# Side-chain swaps in a nanobody against a DUF4286 family protein

The target was a DUF4286 family protein from Bacteroidota.

Target sequence: MIIYNVTVKIDNSVHDEWLEWMKEVHIPDVMATGLFIDSKICKVVVDDDDGGTYSIQYTANSMDDYNKYQKEFAAKLQEEHTTKYKDKFVAFRTIMVVSKEFKL

Starting nanobody: QGQLVESGGGLVQPGGSLRLSCADAGSEISIYGSAWYRQAPGKERELVARINKFDFIAYADFVKGRFTISRDNAKSTLYLQMNSLKPEDTAMYYCARDNPEPHGPLFYWGQGTRVTVSA

The site lay mostly on helices, within the target's Glu17 to Thr33 and Phe73 to Tyr85 stretches, where charged side chains mix with hydrophobic ones. The nanobody met it mainly through two binding loops, CDR2 and CDR3. Every complex here was modelled, and every outcome predicted rather than measured.

Each trial made one or two swaps in the template, meaning the best nanobody so far, and was compared with it. Swaps were carried forward only where stated.

1. Asn99Gln and Pro102Lys were made together in CDR3. Asn99 had a backbone hydrogen bond with target Lys84, while Pro102 only grazed target Glu17, Lys84 and Tyr85. The modelled interaction got much weaker, and the nanobody could not be placed reliably. Lengthening one side chain or removing the rigid proline may have disturbed the loop, but the two effects could not be separated.

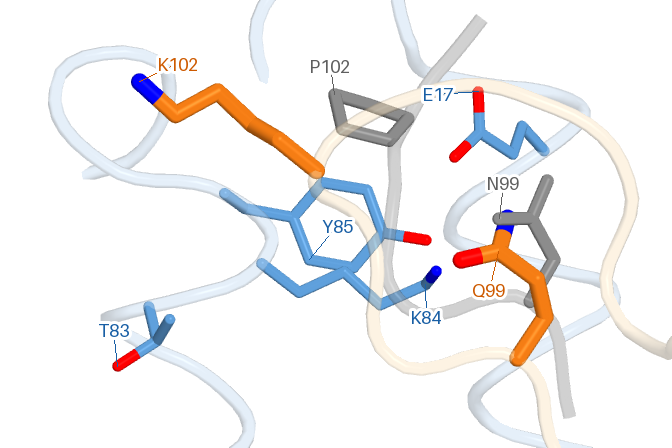
Asn99Gln and Pro102Lys, with old side chains gray, new ones orange, and target Glu17, Thr83, Lys84 and Tyr85 blue. In every panel, a dashed line is a polar contact in that particular model; a bond that most other predictions lack is treated as absent in the text.

2. Glu101Arg reversed the charge of a CDR3 residue that also had a backbone hydrogen bond with target Lys84. The modelled interaction stayed about the same. Arg101 kept the bond, while contacts shifted a little elsewhere. A main-chain bond does not require a particular side chain, which probably explains the tolerance.

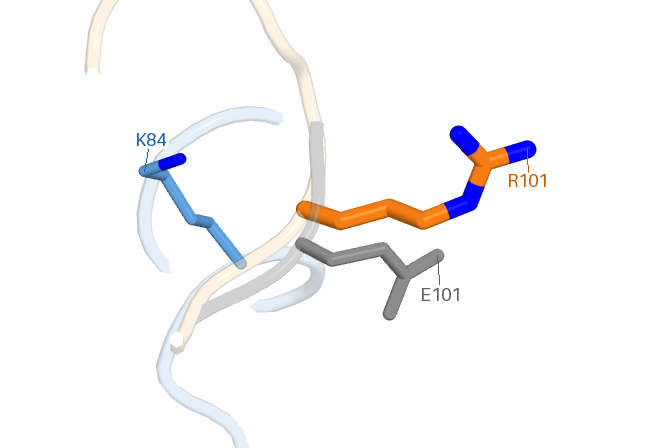
Glu101Arg beside target Lys84.

3. Ala58Thr in CDR2 was paired with His103Gly in CDR3. Ala58 had brushed target Pro28 and Ala32, and His103 had rested against target Ser13 and formed a backbone hydrogen bond with target Glu17. The strength of the modelled interaction hardly changed. Thr58 still brushed Ala32, and Gly103 kept the bond but lost Ser13. Elsewhere, some packing was gained, though nanobody Tyr37 and Asn52 lost hydrogen bonds to target Glu24 and Asp29, respectively. The histidine ring seemed dispensable, at least in this pairing.

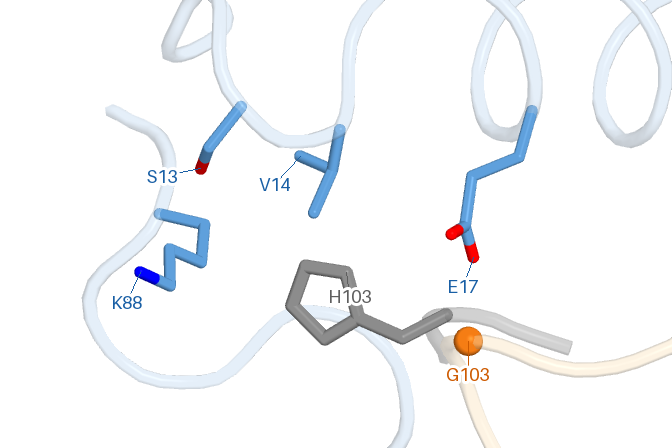
His103Gly with target Ser13, Val14, Glu17 and Lys88.

4. Pro102Trp put a large aromatic side chain in CDR3, where proline had made glancing contact with target Glu17, Lys84 and Tyr85. This weakened the modelled interaction and left the binding arrangement uncertain. Proline restricts backbone rotation, so its value may have lain in shaping the loop, which would also fit trial 1.

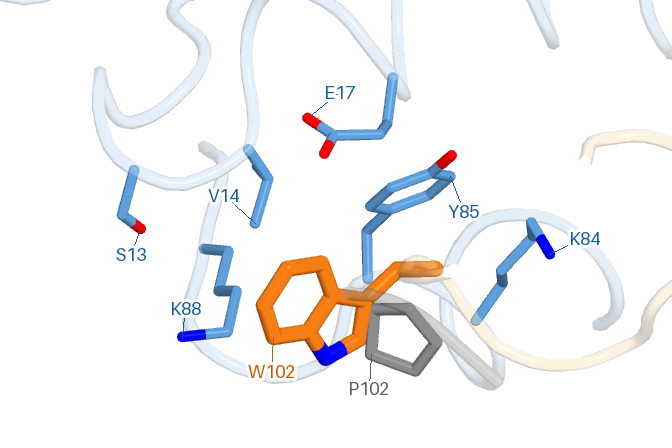
Pro102Trp among target Ser13, Val14, Glu17, Lys84, Tyr85 and Lys88.

5. Phe56Asn and Phe107Tyr made two positions more polar. Phe56, in CDR2, had lain against target Phe73 and Leu77, and Phe107, in CDR3, against target Glu24 and Val25. The modelled interaction came out weaker, with no dependable structure to inspect. A small amide would be expected to cover the hydrophobic patch poorly, although the added tyrosine hydroxyl could also have been responsible.

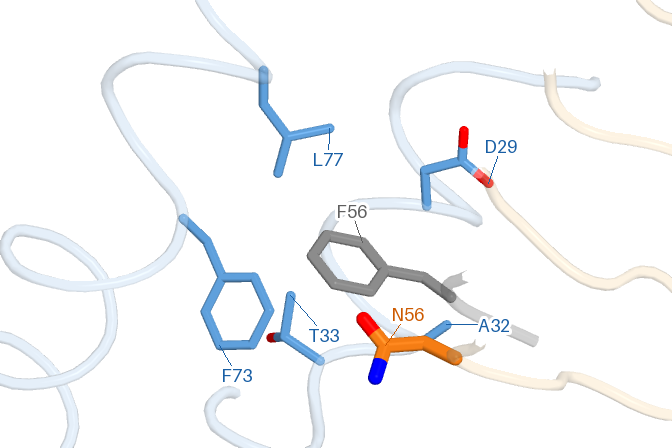
Phe56Asn facing target Asp29, Ala32, Thr33, Phe73 and Leu77.

6. Arg50Glu replaced a CDR2 arginine that leaned on target Val25 and formed a salt bridge with target Asp29. A far weaker modelled interaction resulted, and the new contacts could not be established. The likely cause was the loss of the salt bridge, perhaps compounded by placing one carboxylate near another.

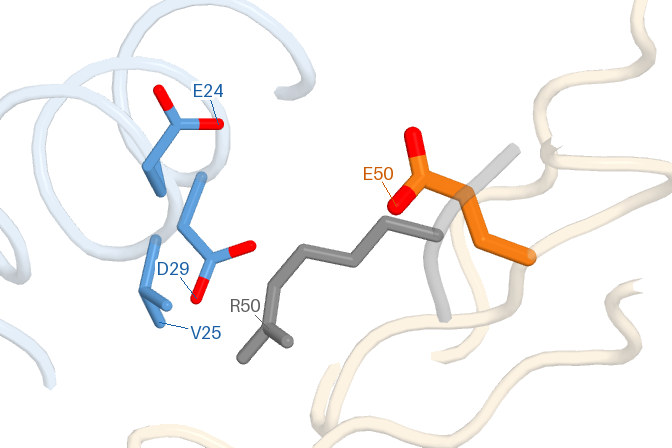
Arg50Glu near target Glu24, Val25 and Asp29.

7. Leu106Ile moved the branch point of a CDR3 side chain nestled against target Glu20, Trp21 and Glu24. The modelled interaction got stronger, and this variant became the template. Ile106 touched the same residues, while nanobody Phe56 lost contact with target Leu77, so the contacts did not explain the gain. Branching closer to the backbone may have steadied the loop or improved the fit against the tryptophan.

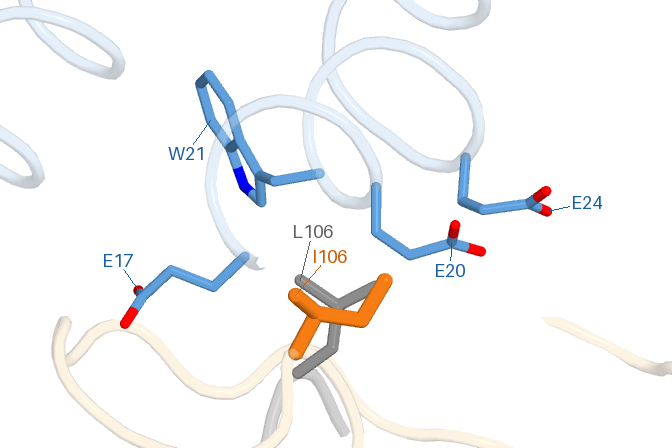
Leu106Ile with target Glu17, Glu20, Trp21 and Glu24.

8. Gly104Asn added a side chain at a CDR3 position that only just reached target Glu17. The modelled interaction weakened sharply, and no trustworthy placement emerged. Glycine fits tight spaces and adopts backbone angles that most residues find costly, and the loop may have depended on either property.

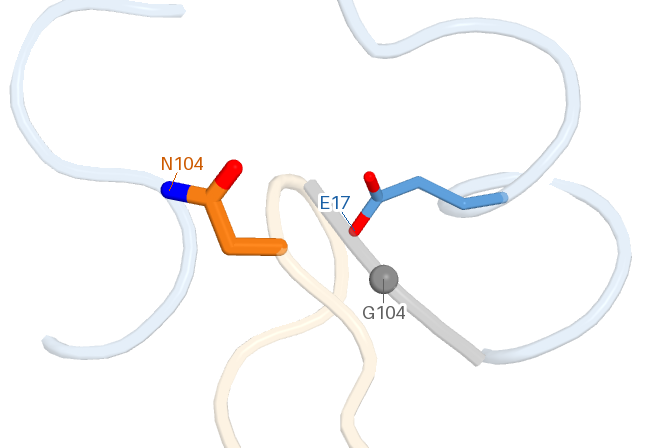
Gly104Asn overlaid on the template's pose, beside target Glu17.

9. Ile106Pro introduced a ring into the CDR3 backbone where isoleucine had contacted target Glu20, Trp21 and Glu24. The modelled interaction became much weaker, leaving the complex poorly defined. Proline has less reach and no backbone amide hydrogen, so it could have both reduced the packing and distorted the loop.

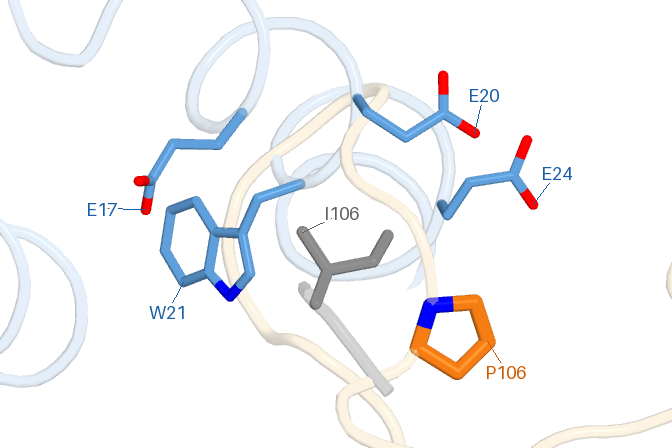
Ile106Pro overlaid on the template's pose, with target Glu17, Glu20, Trp21 and Glu24.

10. Asn52Ser shortened a polar CDR2 side chain lying against target Asp29. The swap strengthened the modelled interaction and joined Ile106 in the template. Ser52 still met Asp29, and over in CDR3, His103 picked up contacts with target Ser13 and Val14. A smaller residue may have let the nanobody settle more comfortably, although the local contact alone offered no explanation.

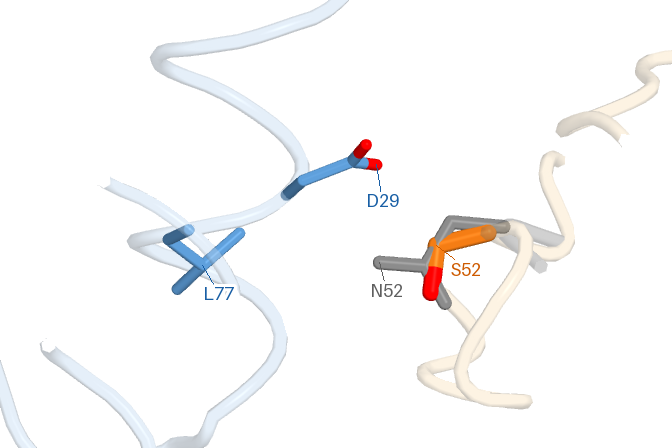
Asn52Ser near target Asp29 and Leu77.

11. Phe54Asp exchanged a CDR2 aromatic ring, which had rested on target Lys76, for a short acid. The modelled interaction was far weaker, and the nanobody's position became uncertain. Although a lysine might seem to invite a negative partner, the ring had probably been using its hydrocarbon stem. Aspartate would give up that packing and might also be repelled by target Glu80.

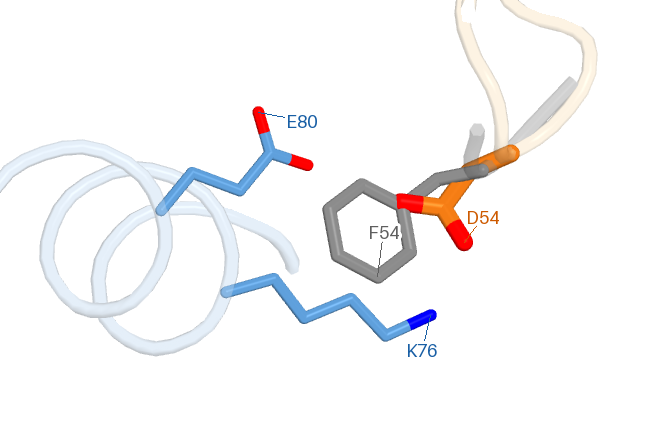
Phe54Asp with target Lys76 and Glu80.

12. Phe56Ile and Ile106Arg changed both loops. In this template, Phe56 touched target Phe73 and Leu77, and Ile106 touched target Glu17, Glu20, Trp21 and Glu24. Together the swaps made the modelled interaction weaker. Ile56 kept its predecessor's partners and added target Ala32 and Thr33. Arg106 formed a salt bridge with Glu24 but lost Glu17 and Trp21, and nanobody Tyr37 lost its hydrogen bond to Glu24. The new charge pair may not have repaid those losses, though this trial alone could not apportion the effect.

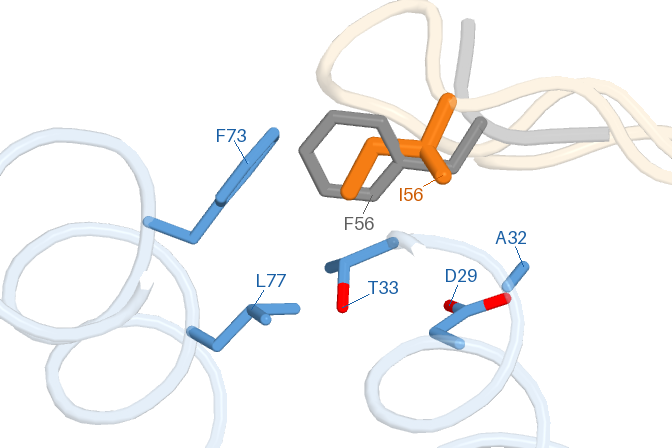
Phe56Ile among target Asp29, Ala32, Thr33, Phe73 and Leu77.

13. Arg50Tyr put a neutral aromatic residue in place of the CDR2 arginine that contacted target Val25 and paired with target Asp29. The modelled interaction weakened greatly, with no reliable picture of the new contacts. Since tyrosine and glutamate both fared badly, losing arginine's charge and reach seemed a better explanation than repulsion alone.

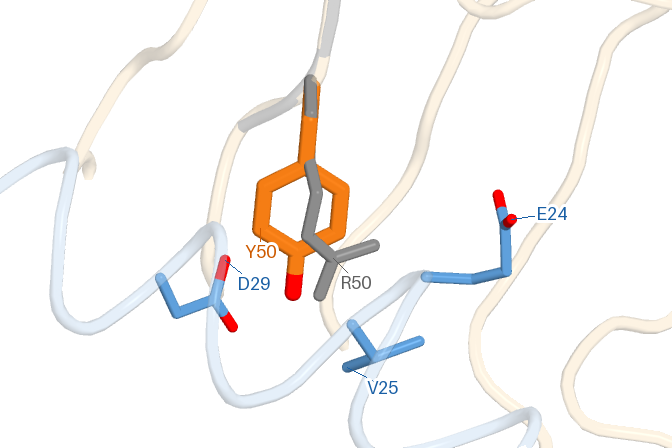
Arg50Tyr overlaid on the template's pose, near target Glu24, Val25 and Asp29.

14. Pro100Ile replaced a CDR3 proline that had only a faint contact with target Lys84. The result was a much weaker modelled interaction and no well-defined complex. So slight a contact could hardly account for this. More plausibly, the proline positioned its neighbours, Asn99 and Glu101, for their backbone hydrogen bonds with that lysine.

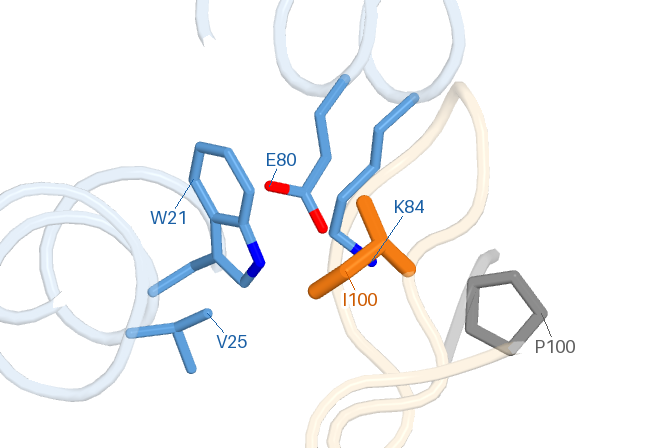
Pro100Ile overlaid on the template's pose, with target Trp21, Val25, Glu80 and Lys84.

15. Ile106Arg was made alone, replacing the CDR3 side chain that sat against target Glu17, Glu20, Trp21 and Glu24. The modelled interaction got far weaker, and the arginine's contacts could not be assigned. Despite the surrounding acids, this position appeared to prefer hydrophobic packing against the tryptophan. The milder loss in trial 12, on the same template, suggested that Ile56 had partly compensated there.

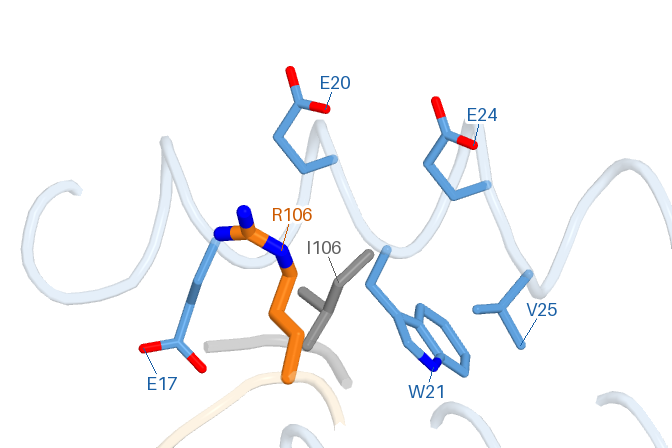
Ile106Arg among target Glu17, Glu20, Trp21, Glu24 and Val25.

16. Phe54His and Phe56Leu replaced two CDR2 rings, the first lying on target Lys76 and the second on target Phe73 and Leu77. The modelled interaction became much stronger, and both swaps entered the template. His54 stayed on Lys76, while Leu56 kept Phe73 and Leu77 and also reached target Ala32 and Thr33. Nanobody Lys53 gained contact with target Glu80, though His103 left target Ser13 and Val14. Leucine may have fitted the patch better than a flat ring, and histidine may have suited its charged surroundings, but neither swap was tested alone.

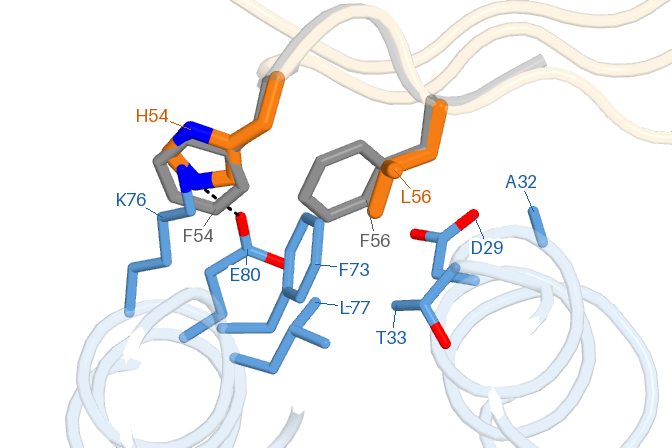
Phe54His and Phe56Leu with target Asp29, Ala32, Thr33, Phe73, Lys76, Leu77 and Glu80.

17. Leu56Gln placed an amide where the CDR2 leucine had spanned target Ala32, Thr33, Phe73 and Leu77. This made the modelled interaction far weaker and the nanobody's placement doubtful. Because the two side chains are similar in size, the likely cost was burying a polar group against a largely hydrophobic surface, consistent with the asparagine variant in trial 5.

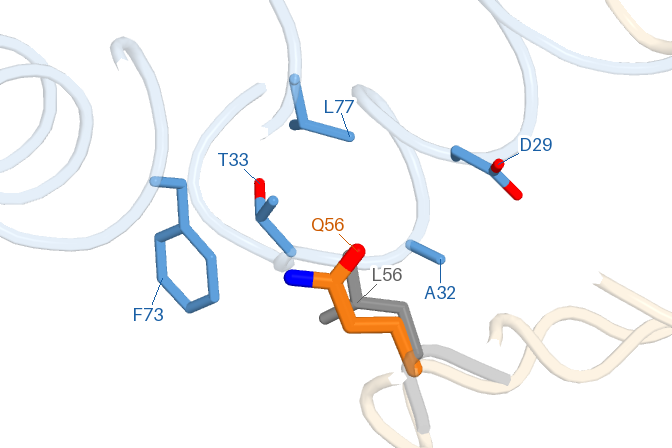
Leu56Gln overlaid on the template's pose, facing target Asp29, Ala32, Thr33, Phe73 and Leu77.

18. Gly104Glu put an acid at the CDR3 position that skimmed target Glu17. The modelled interaction grew weaker. Glu104 likewise made only marginal contact with Glu17, so the contacts revealed little. Repulsion was possible, but neutral asparagine had caused a large loss on an earlier template, pointing more towards a need for glycine's small size or flexibility.

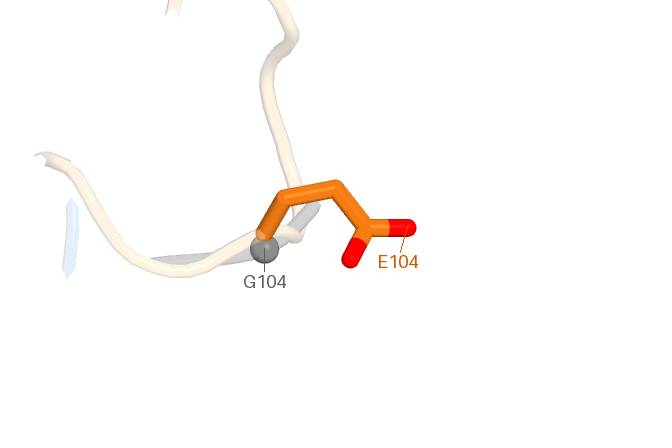
Gly104Glu, with no target residue close enough to be drawn.

19. Ser52Asn restored the starting residue at the CDR2 position touching target Asp29. The modelled interaction weakened. Asn52 still touched Asp29, so no lost contact accounted for the difference. The result agreed with trial 10 and suggested that the preference for the smaller side chain had survived the nearby swaps at positions 54 and 56.

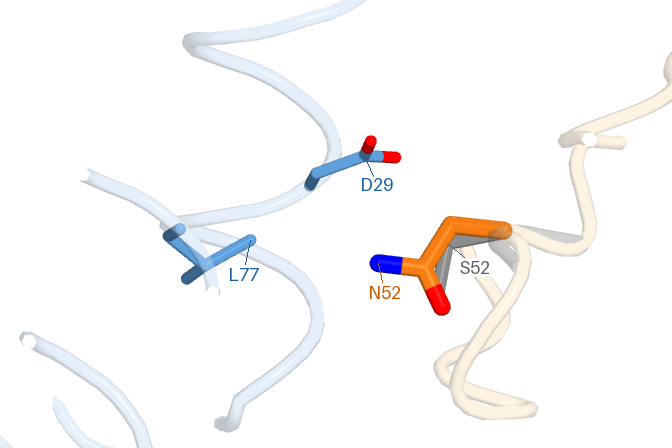
Ser52Asn beside target Asp29 and Leu77.

The best design was the template from trial 16, carrying Asn52Ser, Phe54His, Phe56Leu and Leu106Ile. Its modelled interaction was much stronger than that of the starting nanobody, and its interface was predicted with confidence.

Final nanobody: QGQLVESGGGLVQPGGSLRLSCADAGSEISIYGSAWYRQAPGKERELVARISKHDLIAYADFVKGRFTISRDNAKSTLYLQMNSLKPEDTAMYYCARDNPEPHGPIFYWGQGTRVTVSA

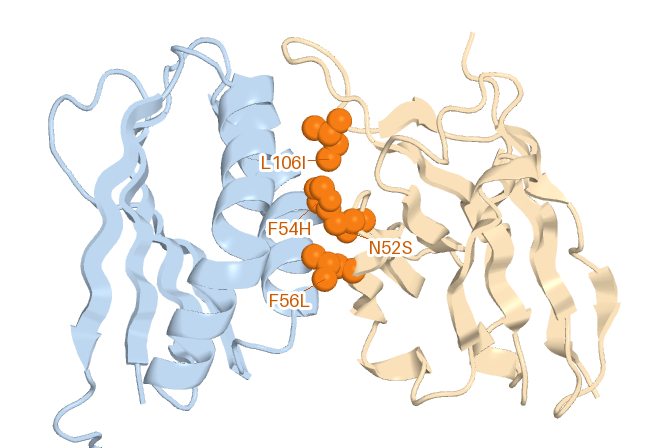
The final complex, with the target pale blue, the nanobody pale orange and the side chains that differ from the start as orange spheres.

In CDR2, the predictions favored arginine at position 50 to pair with target Asp29, and a small serine at 52 against the same acid. Position 56 suited a hydrophobic side chain covering target Ala32, Thr33, Phe73 and Leu77. The best combination placed leucine there, with a histidine ring at 54 against target Lys76.

In CDR3, they favored isoleucine at 106 against target Trp21 and its flanking glutamates, with Phe107 retained against target Glu24 and Val25. Framework Tyr37 added a hydrogen bond to that same Glu24. Backbone hydrogen bonds tied nanobody positions 99 and 101 to target Lys84, and 103 to target Glu17. Positions 101 and 103 tolerated the swaps tried, whereas Pro100, Pro102 and Gly104 were best left alone, probably because they shaped the loop.

The predictions argued against removing Arg50, placing an acid at 54 or an amide at 56, and using arginine or proline at 106. On this charged surface, they favored keeping hydrophobic packing over trading it for a possible new salt bridge.